The target was the RNA-binding protein Hfq from Bacillota.

Target sequence: MKQAINIQDQILNQLRKDGTLVTVFLLNGYQIRGQVKAFDNFTVLLESEGKQQLVYKHGISTFVPAKAVKIQAVEAER

Starting minibinder sequence: SQAFLVFDPAIDDPAYAARKRPHLEKAARQFKREGDRASLELILLILRQEREKVSPEVARILDYYIRLFERAIAEQ

Backbone model:
Amino acid sequence: MKQAINIQDQILNQLRKDGTLVTVFLLNGYQIRGQVKAFDNFTVLLESEGKQQLVYKHGISTFVPAKAVKIQAVEAER
Amino acid sequence: SQAFLVFDPAIDDPAYAARKRPHLEKAARQFKREGDRASLELILLILRQEREKVSPEVARILDYYIRLFERAIAEQ
């Protein structure tokens, strides 16, 4: 099945592959810092100092990587 | 530094979309002030993609955010 490439998922996947430290800003005003270890449509698994935190995407505002992420441009489906 | 919007379109709910408003307004002001065009453009791209996945009511909320970031870019 052909689907548009999700930019959010591309970024998360590149961060996971690179092991880049990210700061995750939550909608409740708190921050979580860690590396992206896994993610799916609903969640992101972060790891810092051997401890893992599962964060729901709907609780996240933005995330800021410690260094720039290179992503492939989204192919137009139209 | 780059900032990325996280939006879960499976939650097609105006209240959820509206909760992002203070965060996105702050981000738009901050990245405009910092001259961080890359972050503004990436958030805008994500907003445009997510707009196509939601109901008209949520899309109208995302359209406000889209215009906010478009203006921030234009005022660079």
């Amino acid at each position: 099945m052909k689907q548009a490439i999700n930019i959010q998922d591309q970024i998360l996947n590149q961060l996971r592959k690179d092991g880049t430290l990210v700061t995750v800003f939550l909608l409740n005003g708190y921050q979580i810092r860690g590396q992206v270890k896994a993610f799916d449509n609903f969640t992101v698994l972060l790891e810092s100092e051997g401890k893992q935190q599962l964060v729901y995407k709907h609780g996240i505002s933005t995330f800021v990587p410690a260094k720039a992420v290179k992503i492939q441009a989204v192919e137009a489906e139209r | 530094s780059q900032a990325f919007l996280v939006f879960d379109p499976a939650i097609d709910d105006p209240a959820y979309a509206a909760r992002k408003r203070p965060h996105l307004e702050k981000a738009a002001r901050q990245f405009k002030r910092e001259g961080d065009r890359a972050s503004l453009e990436l958030i805008l791209l994500i907003l445009r993609q997510e707009r196509e996945k939601v109901s008209p009511e949520v899309a109208r909320i995302l359209d406000y955010y889209i215009r906010l970031f478009e203006r921030a870019i234009a005022e660079q």

All complexes were modelled, so both the structures and the binding outcomes are predictions rather than measurements.

## Variant 1: Phe4 and Leu5

The first variant changed binder phenylalanine 4 to leucine and leucine 5 to arginine. Both lay in the binder's strand, where Phe4 paired its backbone with Hfq Phe63 and packed against Hfq Ile11, Phe63, Pro65 and Val69, while Leu5 only grazed the target. The pair was predicted to weaken binding, and the starting design remained the current lead. No reliable pose emerged, though a smaller hydrophobic side chain or a new charge could each have disturbed the strand.

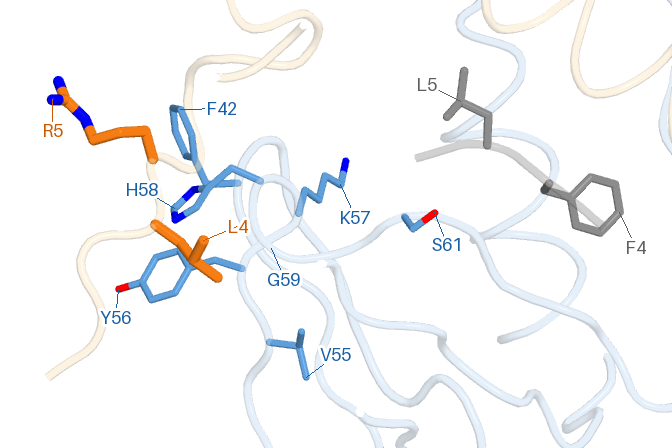
Leu4 and Arg5 overlaid on the earlier pose near Hfq Tyr56, Lys57 and His58, with old side chains gray, new ones orange and target residues blue. These views use one predicted model apiece and draw its polar contacts as dashes; some don't hold up in repeat predictions, and the text doesn't count them.

## Variant 2: Ala10 and Gln49

Binder alanine 10 was changed to valine and glutamine 49 to histidine. Ala10, in a loop, brushed Hfq Phe42; Gln49, in the second helix, hydrogen-bonded to the backbone of Hfq Ile5 and Ile7. This variant was inferior by the score and could not be placed with confidence. Histidine may have failed to reproduce the amide's bonds, but the valine could also have contributed.

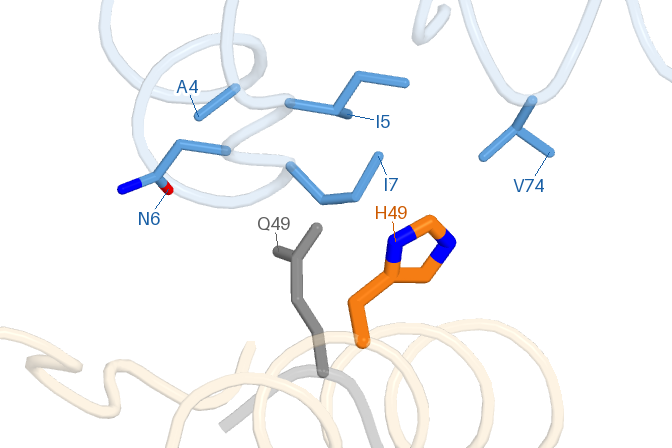
Glutamine 49 to histidine, beside Hfq Ile5, Asn6 and Ile7.

## Variant 3: Gln2 and His23

The binder replacements were glutamine 2 to isoleucine and histidine 23 to aspartate. Gln2 hydrogen-bonded to the backbone of Hfq Val69. His23, in the first helix, bonded to the backbone of Hfq Leu27 and rested against that residue and Hfq Ser61. Together the replacements were predicted to diminish binding. The pose was uncertain, but neither new side chain would normally donate a hydrogen bond, a plausible cost.

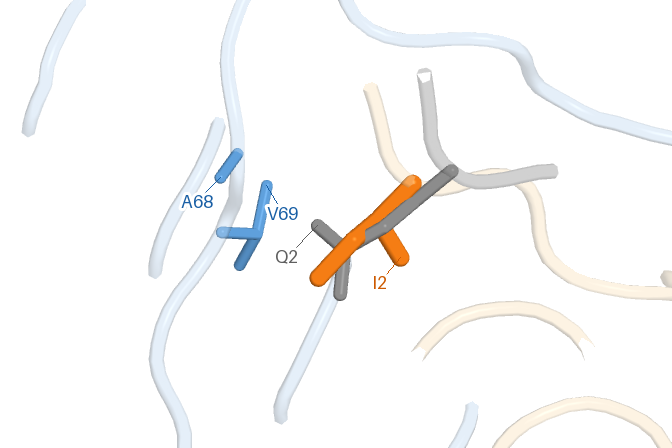
Glutamine 2 to isoleucine, beside Hfq Ala68 and Val69.

## Variant 4: His23

Binder histidine 23, which contacted Hfq Leu27 and Ser61, was changed to valine. This single replacement was predicted to weaken binding and left no dependable pose. Short, nonpolar valine probably lacked both the reach and the hydrogen bonding of the imidazole ring.

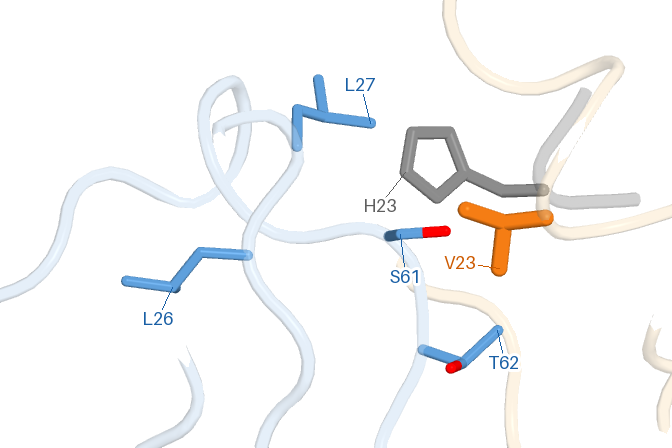
Histidine 23 to valine, beside Hfq Leu27 and Ser61.

## Variant 5: Leu45

In the binder's second helix, leucine 45, which lay against Hfq Ile7, was changed to methionine. Predicted binding was essentially unchanged, and the replacement was not kept. Met45 met the same isoleucine, suggesting that either hydrophobic side chain could cover it.

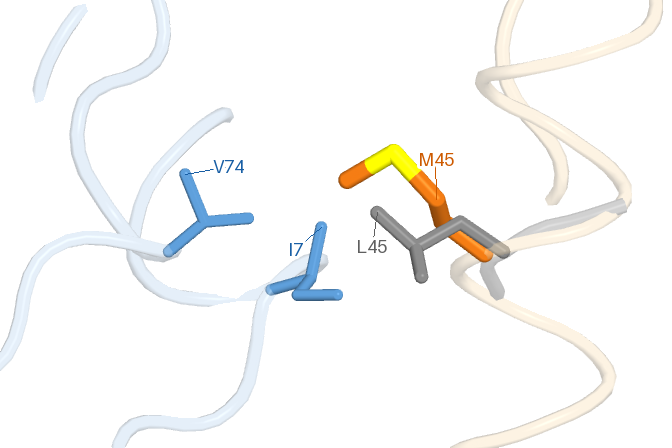
Leucine 45 to methionine, with Hfq Ile7 and Val74.

## Variant 6: Arg19

Arginine 19, packed against Hfq Leu27 from the binder's first helix, was changed to valine. The variant was about level with the current lead by the score and was set aside. Val19 only skimmed Hfq Leu27, and binder Asp8 lost its packing with Hfq His58, so neither contact appeared decisive.

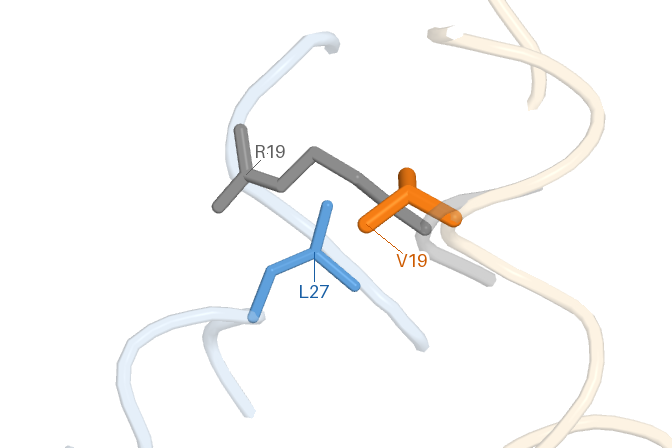
Arginine 19 to valine, beside Hfq Leu27.

## Variant 7: Leu5 and Val6

The binder's strand received two replacements, leucine 5 to isoleucine and valine 6 to isoleucine. Leu5 lightly touched Hfq Gln8, Ser61 and Thr62. Val6 paired its backbone with Hfq Ser61 and sat among Hfq Lys57, Ile60 and Phe63.

The pair was predicted to boost binding, and this variant became the current lead. Ile5 remained peripheral, whereas Ile6 kept the valine's contacts and also reached Hfq Leu12. Its extra carbon may have filled the hydrophobic site more fully, and both β-branched residues suited a strand, but their effects were not separated.

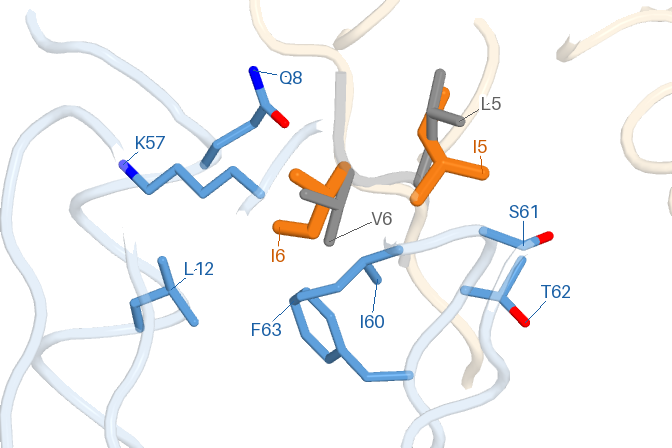
Leucine 5 and valine 6 to isoleucine, with Hfq Leu12, Ile60, Ser61 and Phe63.

## Variant 8: Phe4 and His23

Binder phenylalanine 4 was changed to tyrosine and histidine 23 to valine. In the current lead, Phe4 contacted Hfq Ile11, Phe63 and Pro65, and His23 contacted Hfq Leu27 and Ser61. The result was inferior by the score, with no trustworthy pose. Because Val23 had already been unfavorable alone, the effect of adding a hydroxyl at the nonpolar site remained unclear.

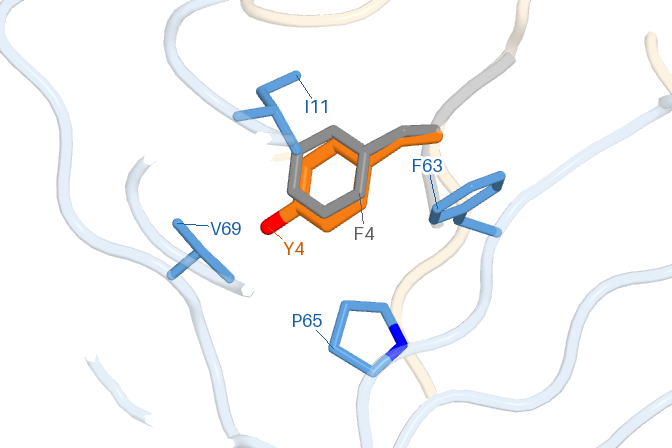
Phenylalanine 4 to tyrosine, among Hfq Ile11, Phe63, Pro65 and Val69.

## Variant 9: Glu50

Glutamate 50, which hydrogen-bonded to Hfq Gln8 from the binder's second helix, was changed to asparagine. The replacement was predicted to strengthen binding and was carried forward. Asn50 kept the bond, while binder Ser1 gained a hydrogen bond to the backbone of Hfq Pro65 and contact with Hfq Lys67. A shorter, neutral amide may have served the same partner at a lower cost in shedding water.

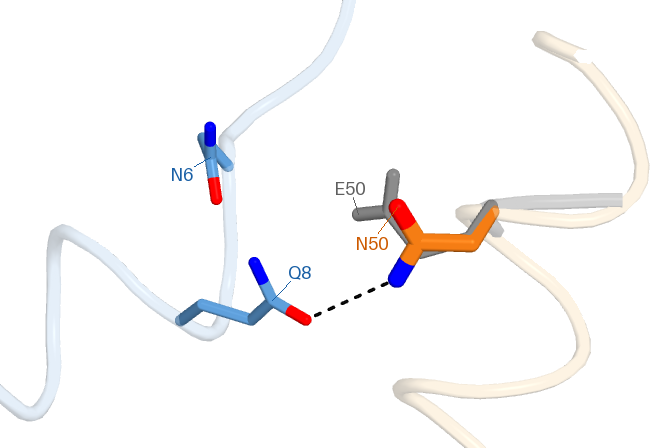
Glutamate 50 to asparagine, with Hfq Asn6 and Gln8.

## Variant 10: Arg19 and Lys20

In the binder's first helix, arginine 19 was changed to lysine and lysine 20 to methionine. Both old residues leaned on Hfq Leu27, and Lys20 also hydrogen-bonded to the backbone of Hfq Ile60. Superior by the score, this variant became the current lead. Lys19 made only glancing contact, while Met20 packed against Hfq Leu27 and Ser61. Nonpolar packing may have been worth more than a partly buried charge and its hydrogen bond, although Met20 was not tested alone.

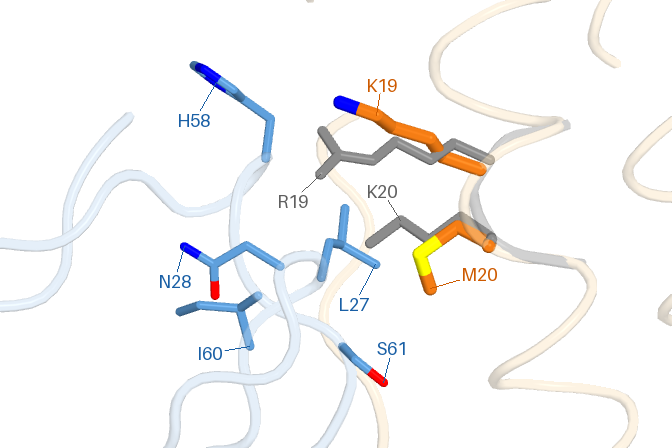
Arginine 19 to lysine and lysine 20 to methionine, with Hfq Leu27, Ile60 and Ser61.

## Variant 11: Phe7 and Leu42

Binder phenylalanine 7 was changed to leucine and leucine 42 to tyrosine. Phe7, in the loop after the strand, bonded through its backbone to Hfq Gln8; Leu42, in the second helix, touched Hfq Ile11 and Ile71. The pair was predicted to diminish binding greatly, and no credible pose was found. Tyrosine may have crowded the nonpolar patch, or the loop may have needed its aromatic ring.

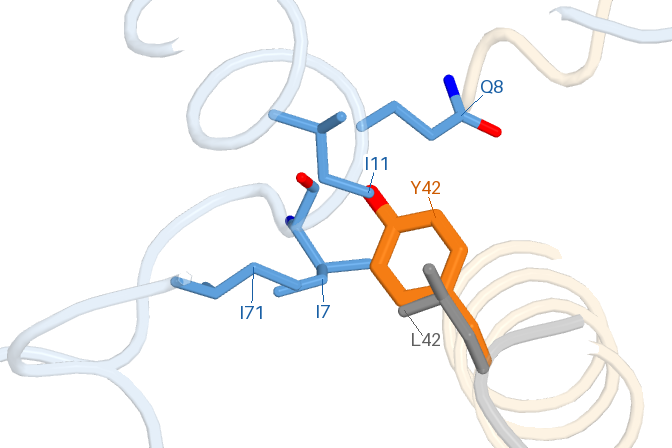
Leucine 42 to tyrosine, overlaid on the earlier pose near Hfq Ile7, Ile11 and Ile71.

## Variant 12: Ala27 and Phe31

Alanine 27 and phenylalanine 31, both in the binder's first helix and neither in steady contact with Hfq, were each changed to leucine. The combination was predicted to boost binding, and both replacements were kept. Binder Leu27 now reached Hfq Thr62, while Leu31 stayed off the interface.

Elsewhere, binder Gln2 gained packing with Hfq Pro65 and Ala68 and a bond to the backbone of Hfq Val69. Binder Ser1 lost its recent contacts, and Phe4 lost one with Hfq Leu15. The benefit could have come from covering Thr62, from repacking within the binder, or both.

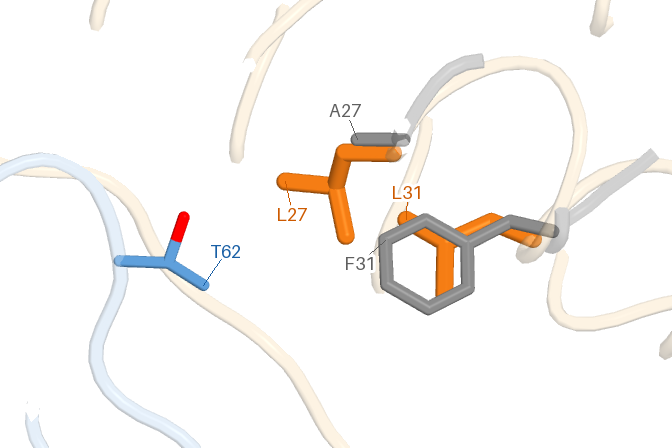
Alanine 27 and phenylalanine 31 to leucine, with Hfq Thr62.

## Variant 13: Ala3

Just before the binder's strand, alanine 3, which grazed Hfq Thr62, Phe63 and Val64, was changed to asparagine. This was predicted to weaken binding. Asn3 made no firm contact. Although binder Phe4 regained Hfq Leu15, binder Gln2 lost Hfq Pro65 and His23 lost its bond to Hfq Leu27. The larger polar group may have nudged its neighbors out of position.

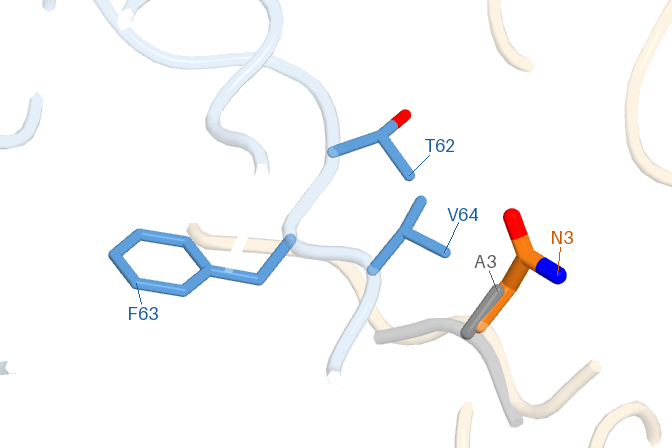
Alanine 3 to asparagine, beside Hfq Thr62, Phe63 and Val64.

## Variant 14: Lys53

Lysine 53, in marginal contact with Hfq Asn6 from the binder's second helix, was changed to glutamine. The variant was comparable by the score, so the current lead stood. Gln53 had no steady partner, consistent with a peripheral position, while binder Phe4 gained Hfq Leu15 and Gln2 lost Hfq Pro65.

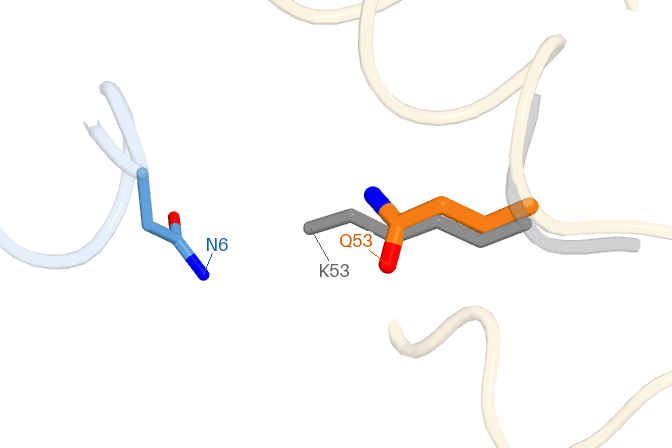
Lysine 53 to glutamine, near Hfq Asn6.

## Variant 15: Tyr16 and Leu45

Binder tyrosine 16 was changed to histidine and leucine 45 to isoleucine. Tyr16, in the first helix, spanned Hfq Leu27 and His58, and Leu45 covered Hfq Ile7. The pair was predicted to diminish binding. Ile45 retained its partner. His16 still met Hfq His58 and bonded to its backbone, but both His16 and binder Met20 lost Hfq Leu27, and binder Gln2 lost packing too. The new bond apparently did not repay these losses, for which either replacement could have been responsible.

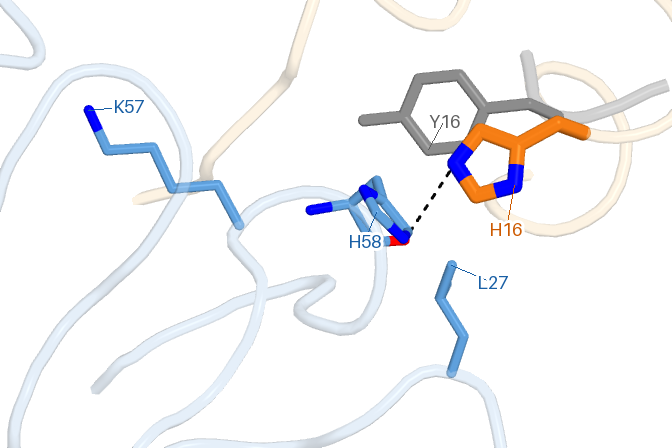
Tyrosine 16 to histidine, with Hfq Leu27, Lys57 and His58.

## Variant 16: Phe4 and Lys53

Binder phenylalanine 4 was changed to threonine and lysine 53 to arginine. Phe4 packed against Hfq Ile11 and Pro65, whereas Lys53 scarcely reached Hfq Asn6. The variant was far inferior by the score. Thr4 kept the backbone pairing with Hfq Phe63 and packed against it, but lost both of the ring's partners; binder Gln2 also lost packing. Arg53 remained marginal, making the missing ring the likelier, though unproven, cause.

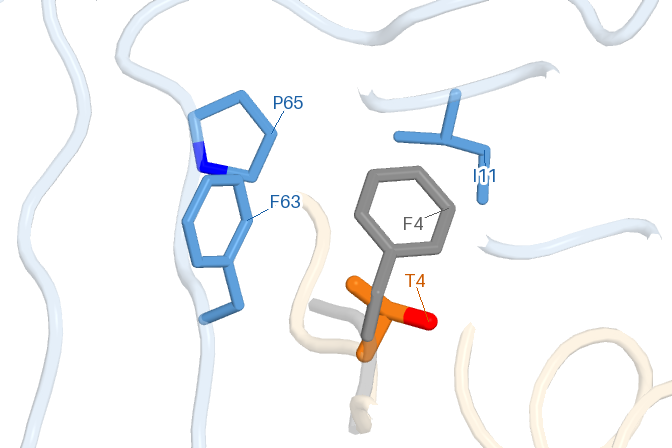
Phenylalanine 4 to threonine, among Hfq Ile11, Phe63 and Pro65.

## Variant 17: Phe7

Binder phenylalanine 7, whose backbone bonded to Hfq Gln8, was changed to glutamine. This alone was predicted to weaken binding severely, and the binder could not be reliably positioned. A backbone contact did not explain such dependence on the side chain. The ring may have supported the loop or the binder's own core.

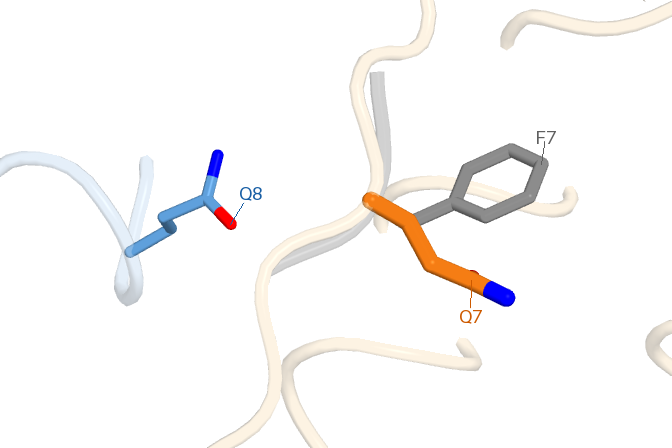
Phenylalanine 7 to glutamine, beside Hfq Gln8.

## Variant 18: Phe4 and Phe7

Binder phenylalanine 4, lying against Hfq Ile11 and Pro65, was changed to isoleucine, and phenylalanine 7, bonded to Hfq Gln8, to lysine. The replacements were predicted to diminish binding sharply and gave no convincing pose. Their effects could not be separated, but the result agreed with every other variant that had replaced either phenylalanine.

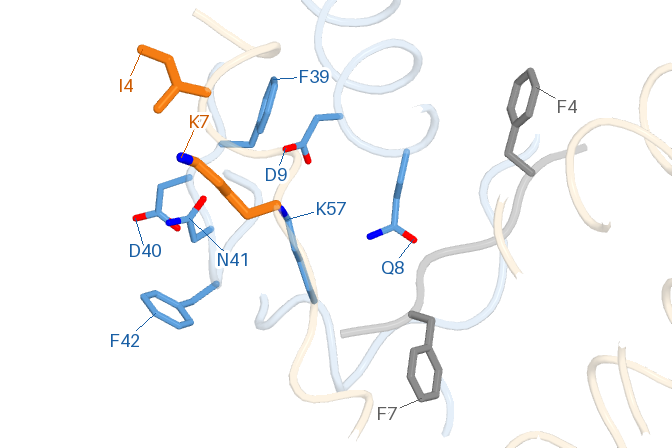
Phenylalanine 4 to isoleucine and phenylalanine 7 to lysine, overlaid on the earlier pose with Hfq Gln8, Phe39, Phe42 and Lys57.

## The resulting design

Variant 12 was the best overall, far superior to the start by the score and with a confidently modelled interface. It carried the replacements Ile5, Ile6, Lys19, Met20, Leu27, Leu31 and Asn50.

Final sequence: SQAFIIFDPAIDDPAYAAKMRPHLEKLARQLKREGDRASLELILLILRQNREKVSPEVARILDYYIRLFERAIAEQ

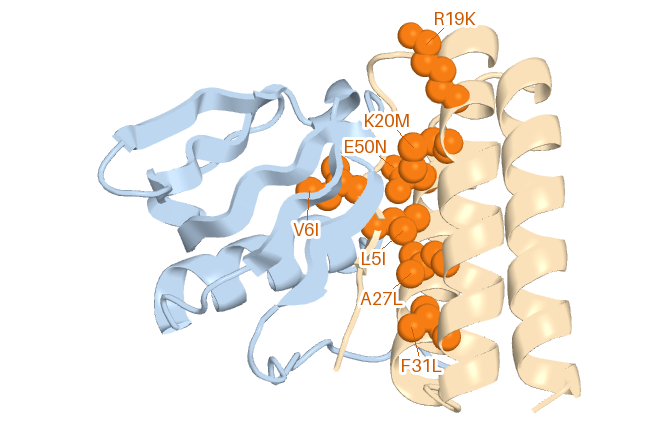
The final complex, with Hfq pale blue, the binder pale orange and side chains that differ from the start as orange spheres.

## What Hfq asked of a binder

The predictions favored a binder strand paired with the backbone of Hfq Ser61 and Phe63, carrying phenylalanine at position 4 against Hfq Ile11 and Pro65, and isoleucine at position 6 reaching Hfq Leu12. They also favored a small alanine at position 3 and phenylalanine at position 7.

On the binder's first helix, the preferred arrangement surrounded Hfq Leu27 with aromatic Tyr16, nonpolar Met20 and hydrogen-bonding His23, and set binder Leu27 against Hfq Thr62. On the second, it covered Hfq Ile7 with Ile46 and leucine or methionine at position 45, while the amides of Gln49 and Asn50 bonded to the target's backbone and to its Gln8, respectively. Binder positions 19 and 53 tolerated change.

The clearest things to avoid in the binder were glutamine at position 7, valine at 23 and asparagine at 3, each unfavorable alone. Replacing Phe4 was consistently disfavored too, but that evidence, like the evidence for Ile6, Tyr16, Met20, Leu27 and Gln49, came only from paired replacements.